Side-chain substitutions in a nanobody against ribonuclease P protein

The target was the protein component of ribonuclease P from Enterobacterales. Every structure here was computed, and every verdict on binding is a prediction from those models, not a measurement.

Target sequence: MIMKYRFFFKKKLRLLTFKDFQRVFINKPKTRITFLLKILTIKNTFNFPRLGIIVSKKVSKHAYKRNLIKRLIRESFRLSQYYLLNYDFVIIATLNILKINRLKLIFFLKKMWIKYYF

Starting nanobody, numbered sequentially rather than by an antibody scheme: QVQLQESGGGLVQAGGSLRLSCAASGFTSSIYSNGWYRQAPGKEREFVAWINPVGSTDYADSVKGRFTISRDNAKNTVYLQMNSLKPEDTAVYYCARAERSRGSLRQYWGQGTQVTVSS

In silico complex, binder last:
């Protein structure tokens, strides 16, 4: 029987608490800085990747814009979850992230995640 | 029972070419990566080439431009085309497969095939 994948963004895949984020920040994360995103990664001890997202008010004072950015990042991660290495990812939006349209951001996110496929 | 079986190794003169194959059997995951590693006598096993689940490839610096990894998913076979071979390429070559099974990322190895490059 071929197993079918479910692409839910389950709670276990989320970095939720201050301690979750702190663990990434203080354990010598591998850092990649792009025009749109700063990406911090560490290997985790789970059998699945986890995601934390930071979009500060400096990026936009409008909550709906920050929430749209977060949703696009979460959706792209959710669809990549079974391809990704077992890392904790902290994704930080740069001040430039609103300089491109939604479709280009979606494409950028897909290409970004492919670099972390196993 | 899962299995990876390498073939295509042998003796070749410097400057020559070989094509390694790795046949996979018994695997059921539709999301997998494949690669090649090598180990020379007295040395640690080293990375050679990798192909991820969507076909993106990566290579060790020492083989870039000379070696090409490819995959035929219909035949469950991965290949390593080795051109412009050097004596330094002499090693046992191992194929590898990684896949996610029941959420766990698992890695599997073949038994290895000898490649010997003479001057």
């Amino acid at each position: 029987m071929i197993m079918k994948y479910r692409f839910f963004f389950k709670k276990k895949l989320r970095l939720l608490t201050f301690k979750d984020f702190q663990r990434v920040f203080i354990n010598k994360p591998k850092t990649r800085i792009t025009f749109l995103l700063k990406i911090l990664t560490i290997k985790n001890t789970f059998n699945f990747p986890r995601l934390g997202i930071i979009v500060s008010k400096k990026v936009s004072k409008h909550a709906y814009k920050r929430n749209l950015i977060k949703r696009l990042i979460r959706e792209s991660f959710r669809l990549s979850q079974y391809y990704l290495l077992n890392y904790d990812f902290v994704i930080i939006a740069t001040l430039n992230i609103l300089k491109i349209n939604r479709l280009k951001l979606i494409f950028f996110l897909k290409k970004m995640w492919i670099k972390y496929y196993f | 029972q899962v299995q990876l079986q390498e073939s295509g190794g042998g003796l070749v003169q410097a400057g020559g070419s070989l094509r390694l194959s790795c046949a996979a059997s018994g695997f059921t995951s539709s999301i997998y990566s494949n690669g090649w590693y090598r180990q020379a006598p007295g040395k640690e096993r080293e990375f050679v080439a990798w192909i991820n689940p969507v076909g993106s490839t990566d290579y060790a610096d020492s083989v870039k431009g000379r070696f090409t990894i490819s995959r035929d998913n219909a035949k469950n076979t991965v290949y390593l085309q080795m051109n412009s071979l050097k004596p330094e390429d002499t090693a046992v070559y191992y194929c590898a497969r990684a896949e996610r099974s029941r959420g766990s990322l698992r890695q599997y190895w073949g038994q290895g095939t000898q490649v010997t490059v003479s001057s």

The starting binder gathered its three CDR loops around the target's last residue, Phe118. From CDR1, Ile31 lay against target Tyr5, Tyr83 and Phe118, while Ser33 touched Phe118 and hydrogen-bonded to its backbone. From CDR2, Asn52 met target Tyr117, Pro53 met Tyr83 and Phe118, and Val54 met Tyr83, Ile114 and Tyr117.

In CDR3, Ala98, Arg100 and Leu105 also rested against target Phe118. Arg100 hydrogen-bonded to target Asn86 and the backbones of Asn47, Tyr82 and Leu84, and binder Ser104 bonded to target Asn47. Each round made substitutions in the running best, initially this design.

1. Ala98→Leu with Ser104→Arg was evaluated for its effect on binding, and the prediction was neutral. Leucine kept alanine's contact with target Phe118. Arg104 gave up serine's hydrogen bond to target Asn47, while binder Asn52 gained one to the backbone of target Ile114. These changes may have offset each other, and neither substitution was kept.

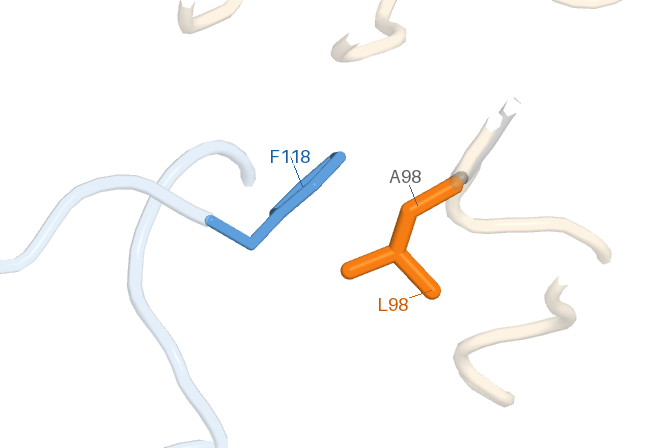
Ala98→Leu beside target Phe118, with the old side chain gray, the new one orange and target residues blue. The close-ups each come from a single predicted structure, whose polar contacts are dashed; the text follows the consensus of the predictions, so the two can differ.

2. The Ile31→Tyr, Ser33→Trp variant was one to drop, predicted to bind far worse. It could not be placed reliably on the target. Both original side chains sat against target Phe118, so two large rings may have crowded it.

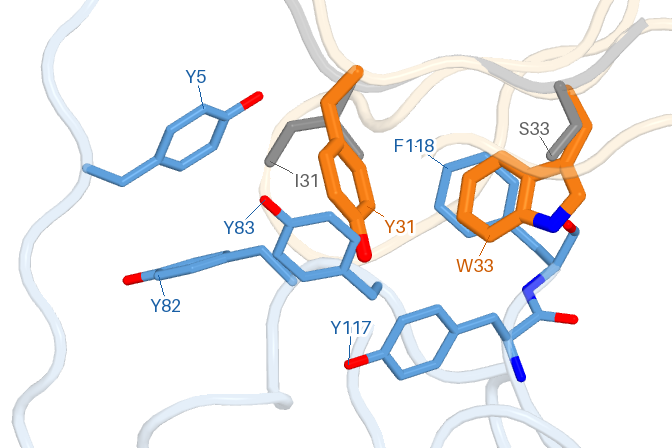
Ile31→Tyr and Ser33→Trp laid onto the earlier pose, near target Tyr5, Tyr83 and Phe118.

3. With Arg100→Trp and Leu105→Phe, the binder was expected to associate far less readily than the running best. No dependable binding geometry emerged. Tryptophan cannot reproduce arginine's fan of hydrogen-bond donors, which suited the target's backbone carbonyls, though the ring at 105 may also have interfered.

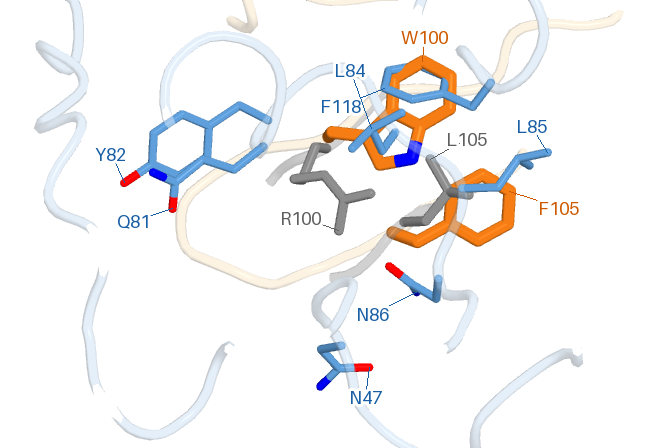
Arg100→Trp and Leu105→Phe laid onto the earlier pose, near target Tyr82, Leu84, Asn86 and Phe118.

4. As for Ala98→Arg with Ser104→Arg, the binder was predicted to hold the target more tightly, and this became the running best. Arg98 lay against target Phe118, while Arg104 only grazed target Asn47. Round 1 also carried Arg104, so the advantage over that variant came from arginine rather than leucine at 98. A cation beside an aromatic ring, or near the target's terminal carboxylate, is a plausible reason.

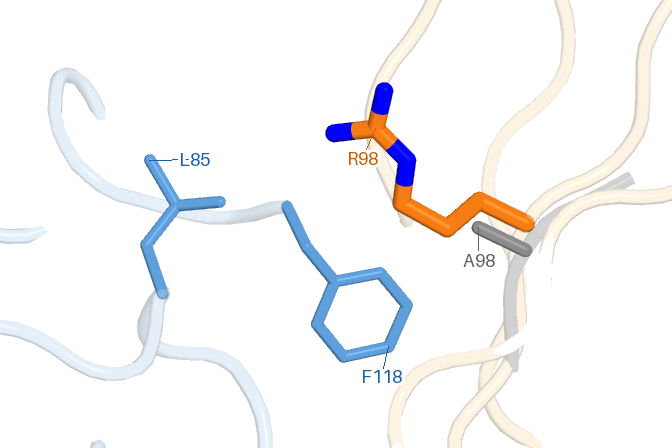
Ala98→Arg beside target Leu85 and Phe118.

5. Predicted binding, given Ser30→Ala and Val54→Thr, dropped. Position 30 stayed peripheral, brushing target Met1 instead of Tyr5. Thr54 kept target Tyr83 and Tyr117 but lost Ile114, suggesting that a hydroxyl suited this hydrophobic patch less than valine's methyl.

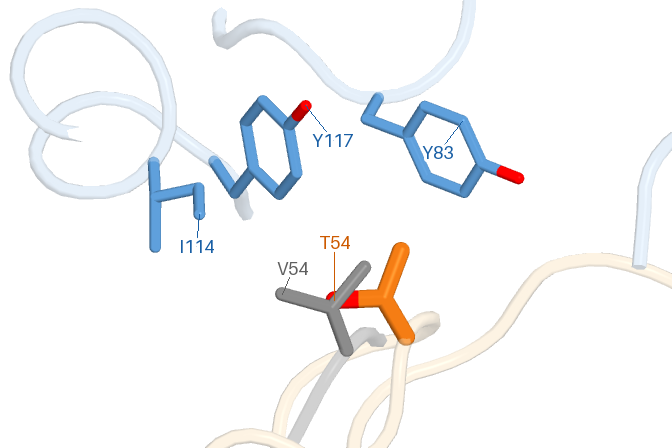
Val54→Thr among target Tyr83, Ile114 and Tyr117.

6. Tyr32→Asn with Gly103→Tyr was evaluated, and the computed call was unfavorable. Position 32 still only skimmed target Phe118, and Tyr103 gained a hydrogen bond from its backbone to target Asn47. The contacts did not explain the decline.

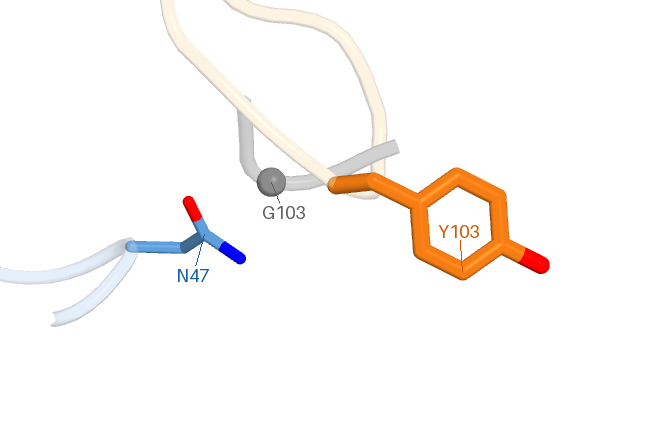
Gly103→Tyr beside target Asn47.

7. The Asn52→Gln, Arg98→Lys variant was set aside, with weaker predicted binding. In the running best, Asn52 bonded to the backbone of target Ile114; glutamine kept that bond and added one to the backbone of Tyr117. Binder Thr28 and Ser29 gained contacts with target Met1 and Tyr5. Lys98 still met target Phe118, but binder Arg100 no longer did, so a poorer fit around that ring may have outweighed the gains.

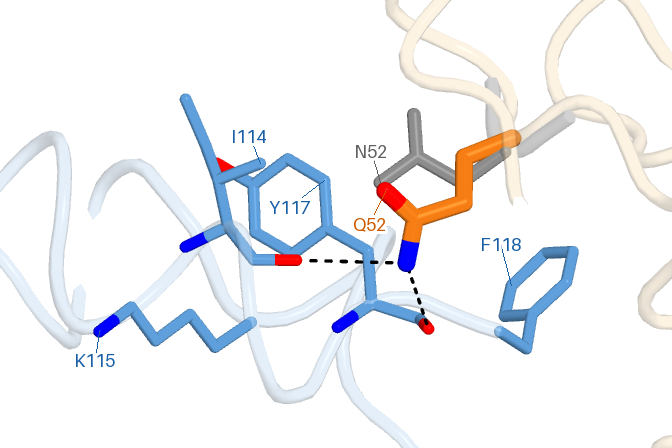
Asn52→Gln near target Ile114, Tyr117 and Phe118.

8. Carrying Arg98→Trp and Arg100→Asn, the binder was modelled as associating far less readily. Its placement was uncertain. Both positive charges beside target Phe118 were gone, and asparagine was probably too short to reach the backbone groups that Arg100 had bridged.

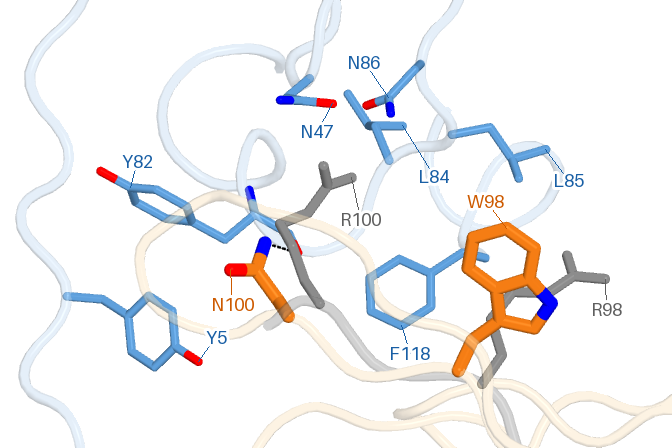
Arg98→Trp and Arg100→Asn near target Tyr82, Leu84, Asn86 and Phe118.

9. For Ser56→Gly with Arg98→Ala, the prediction was a looser hold. Gly56 lost a faint contact with target Ile114. Ala98 still touched target Phe118, but binder Leu105 lost the contact with target Leu85 that it had in the running best. This agreed with a useful role for Arg98, although the glycine may have contributed.

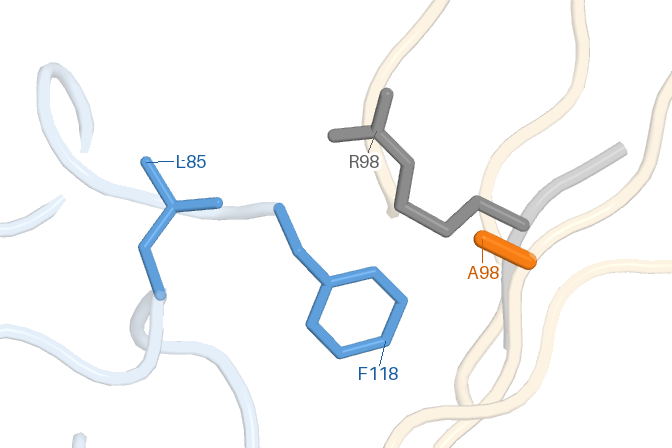
Arg98→Ala beside target Leu85 and Phe118.

10. Computed binding, given Pro53→Asp and Leu105→Trp, fell steeply. The model found no convincing arrangement. Pro53 had lain against target Tyr83 and Phe118, and Leu105 against target Leu85 and Phe118. Burying a charge at the first site or a bulky ring at the second could have been costly.

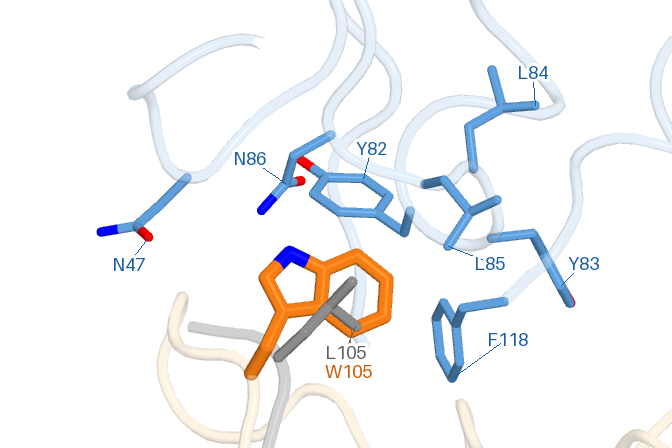
Leu105→Trp laid onto the earlier pose, near target Leu85, Asn86 and Phe118.

11. Trp50→Ile with Pro53→Trp was assessed, and the prediction was strongly unfavorable. Position 50 lost its light touch on target Phe118, and Trp53 kept target Tyr83 but exchanged Phe118 for Tyr117. Binder Ser33 lost both its bond and its packing with Phe118, and binder Val54 left Tyr83. The large ring at 53 may have pushed its neighbors off the target.

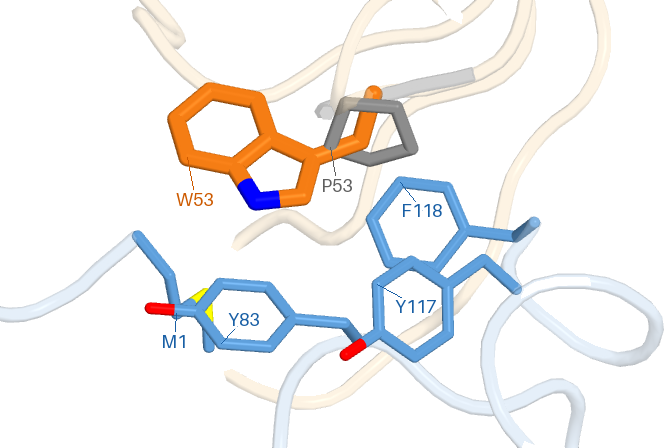
Pro53→Trp near target Tyr83, Tyr117 and Phe118.

12. The Ser30→Val, Arg100→Ile variant was discarded, expected to bind far worse. It had no trustworthy position on the target. Ser30 had only brushed target Tyr5, so the likelier cause was isoleucine's inability to replace Arg100's hydrogen bonds.

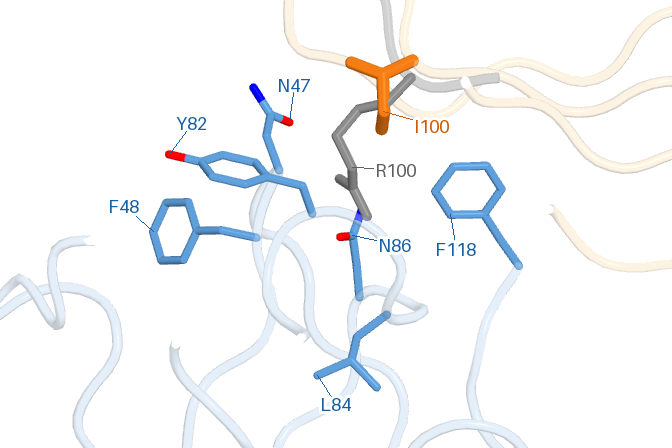
Arg100→Ile near target Asn47, Tyr82, Leu84 and Asn86.

13. With Trp50→Ile and Leu105→Ser, association was predicted to be far poorer than for the running best. The complex could not be modelled with confidence. Serine offered little nonpolar surface to target Leu85 and Phe118, but Ile50, shared with round 11, was also suspect.

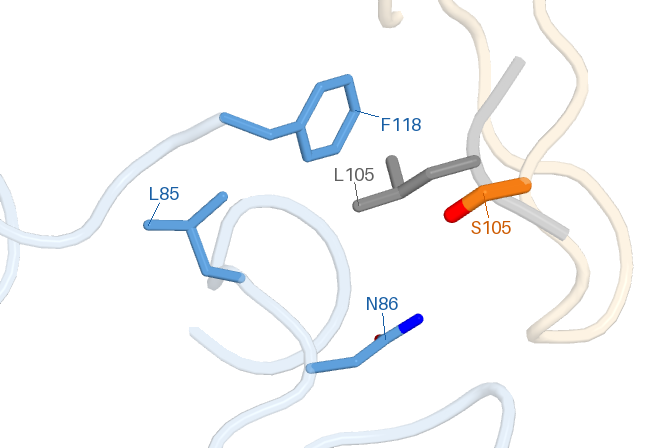
Leu105→Ser beside target Leu85, Asn86 and Phe118.

14. As for Asn52→Trp with Arg100→Val, the modelled hold was far looser. No reliable placement was found. The pair removed side chains that had bonded to the target backbone in separate places, at Ile114 and around Tyr82, plausibly releasing both.

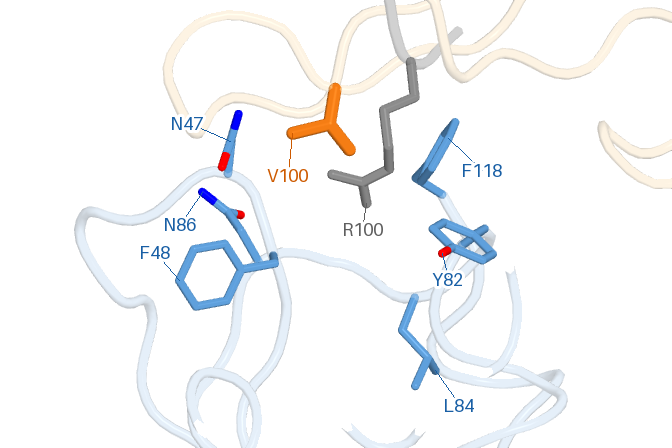
Arg100→Val near target Asn47, Tyr82, Leu84 and Asn86.

15. Expected binding, given Ser30→Leu and Ile31→Trp, declined. Leu30 made no lasting contact. Trp31 kept target Tyr83 but lost Tyr5 and Phe118, and binder Arg100 lost its bond to target Asn47. Compact isoleucine seemed to fit among these rings better than tryptophan.

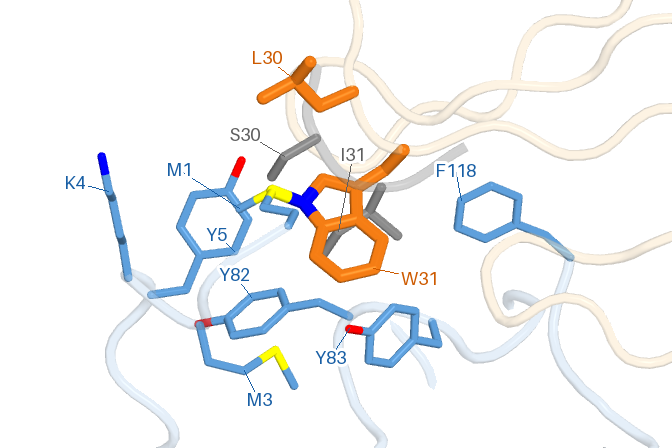
Ser30→Leu and Ile31→Trp near target Tyr5, Tyr83 and Phe118.

16. Val54→Phe with Glu99→Val was evaluated, and the predicted effect was neutral. Phe54 kept target Ile114 and Tyr117 but not Tyr83, while position 99 remained marginal. Binder Ser33 and Arg100 lost their bonds to target Phe118 and Asn47, respectively, and the backbone of binder Gly103 gained one to target Asn86. Gains and losses apparently balanced, and the running best stood.

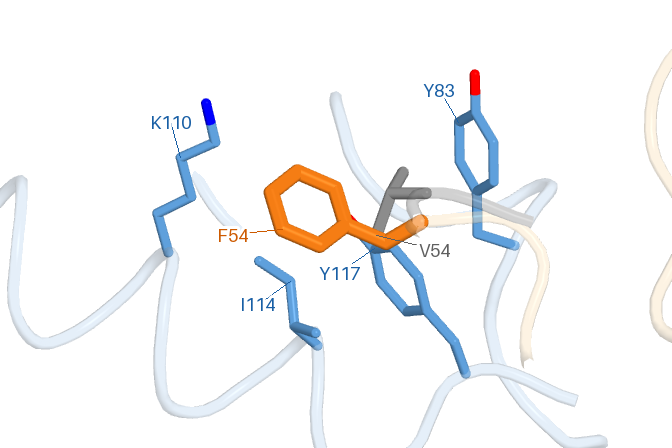
Val54→Phe among target Tyr83, Ile114 and Tyr117.

17. The Ser56→Ile, Leu105→Thr variant was dropped, with far weaker computed binding. Ile56 settled against target Ile114, but Thr105 lost target Leu85 and Phe118. Binder Asn52 and Val54 lost their packing with target Tyr117 and Ile114, and Arg100 lost its bond to target Asn47. Threonine may have been too small and polar, or Ile56 may have displaced its neighbors.

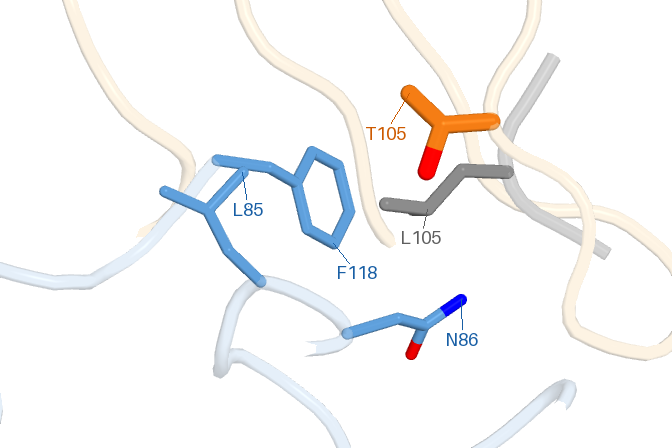
Leu105→Thr beside target Leu85, Asn86 and Phe118.

18. Bearing Ser29→His and Arg100→Leu, the binder was predicted to associate far less readily. Its orientation was unresolved. Ser29 had made no consistent target contact, which again pointed to the loss of arginine's hydrogen bonds.

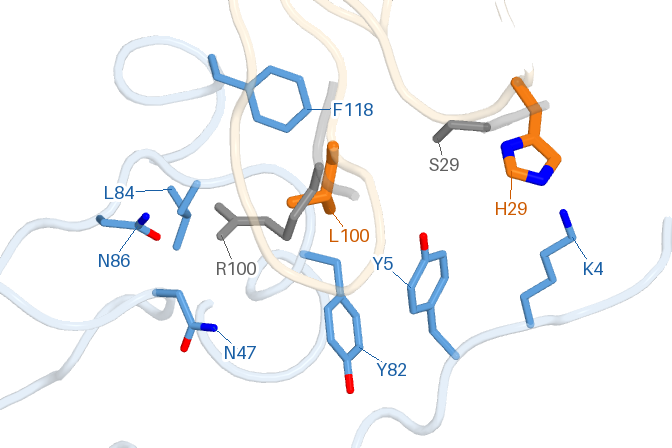
Ser29→His and Arg100→Leu near target Tyr5, Tyr82, Leu84 and Asn86.

19. For Pro53→Val with Leu105→Ile, the prediction was tighter binding, and both were kept. Val53 retained target Tyr83 and Phe118, added Tyr117 and formed a backbone-to-backbone hydrogen bond with Phe118. Unlike proline, valine has a backbone NH to donate, which may explain the gain, although neither substitution was tried alone. Ile105 preserved the contacts with target Leu85 and Phe118. Binder Gly103 gained a backbone bond to target Asn86, while Arg100 lost its bond to target Asn47.

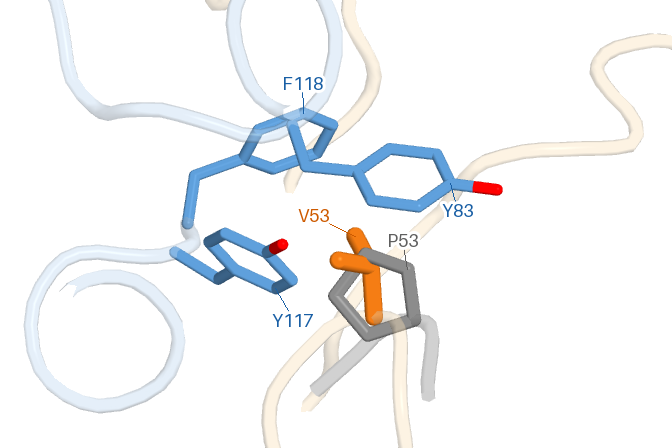
Pro53→Val among target Tyr83, Tyr117 and Phe118.

The best design overall came from round 19 and carried Pro53→Val, Ala98→Arg, Ser104→Arg and Leu105→Ile. It was predicted to bind better than the start, with moderate confidence in its modelled interface.

Final sequence: QVQLQESGGGLVQAGGSLRLSCAASGFTSSIYSNGWYRQAPGKEREFVAWINVVGSTDYADSVKGRFTISRDNAKNTVYLQMNSLKPEDTAVYYCARRERSRGRIRQYWGQGTQVTVSS

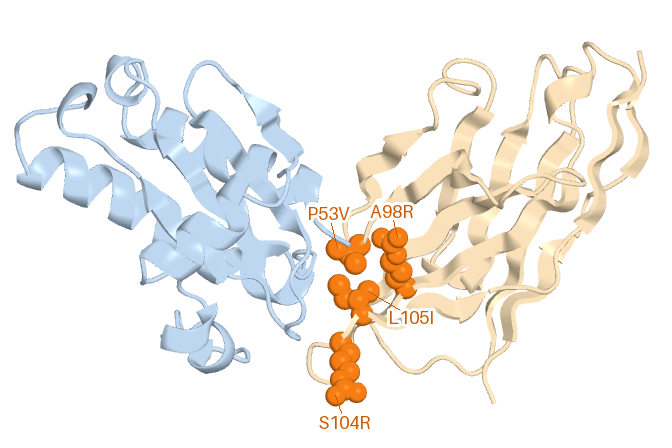
The whole final complex, with the target pale blue, the binder pale orange and side chains that differ from the start as orange spheres.

Against this target, the predictions favor a snug enclosure of Phe118 and the nearby Tyr83, Leu85, Ile114 and Tyr117. On the binder, that means medium-sized aliphatic side chains at 31, 53, 54 and 105, with a free backbone NH at 53. It also means small polar residues at 33 and 52 to bond with the target backbone, and arginine at 98. They favor keeping binder Arg100 for its bonds to target Tyr82, Leu84 and Asn86, though its bond to Asn47 was dispensable. Binder Arg104 came along without evidence of a benefit of its own.

The predictions disfavor replacing Arg100, placing large rings at 31, 33, 53 or 105, and putting polar side chains at 53, 54 or 105. Phenylalanine at 54 was tolerated, whereas both variants lacking binder Trp50 fared badly. Because substitutions came in pairs, most of these preferences remain inferences.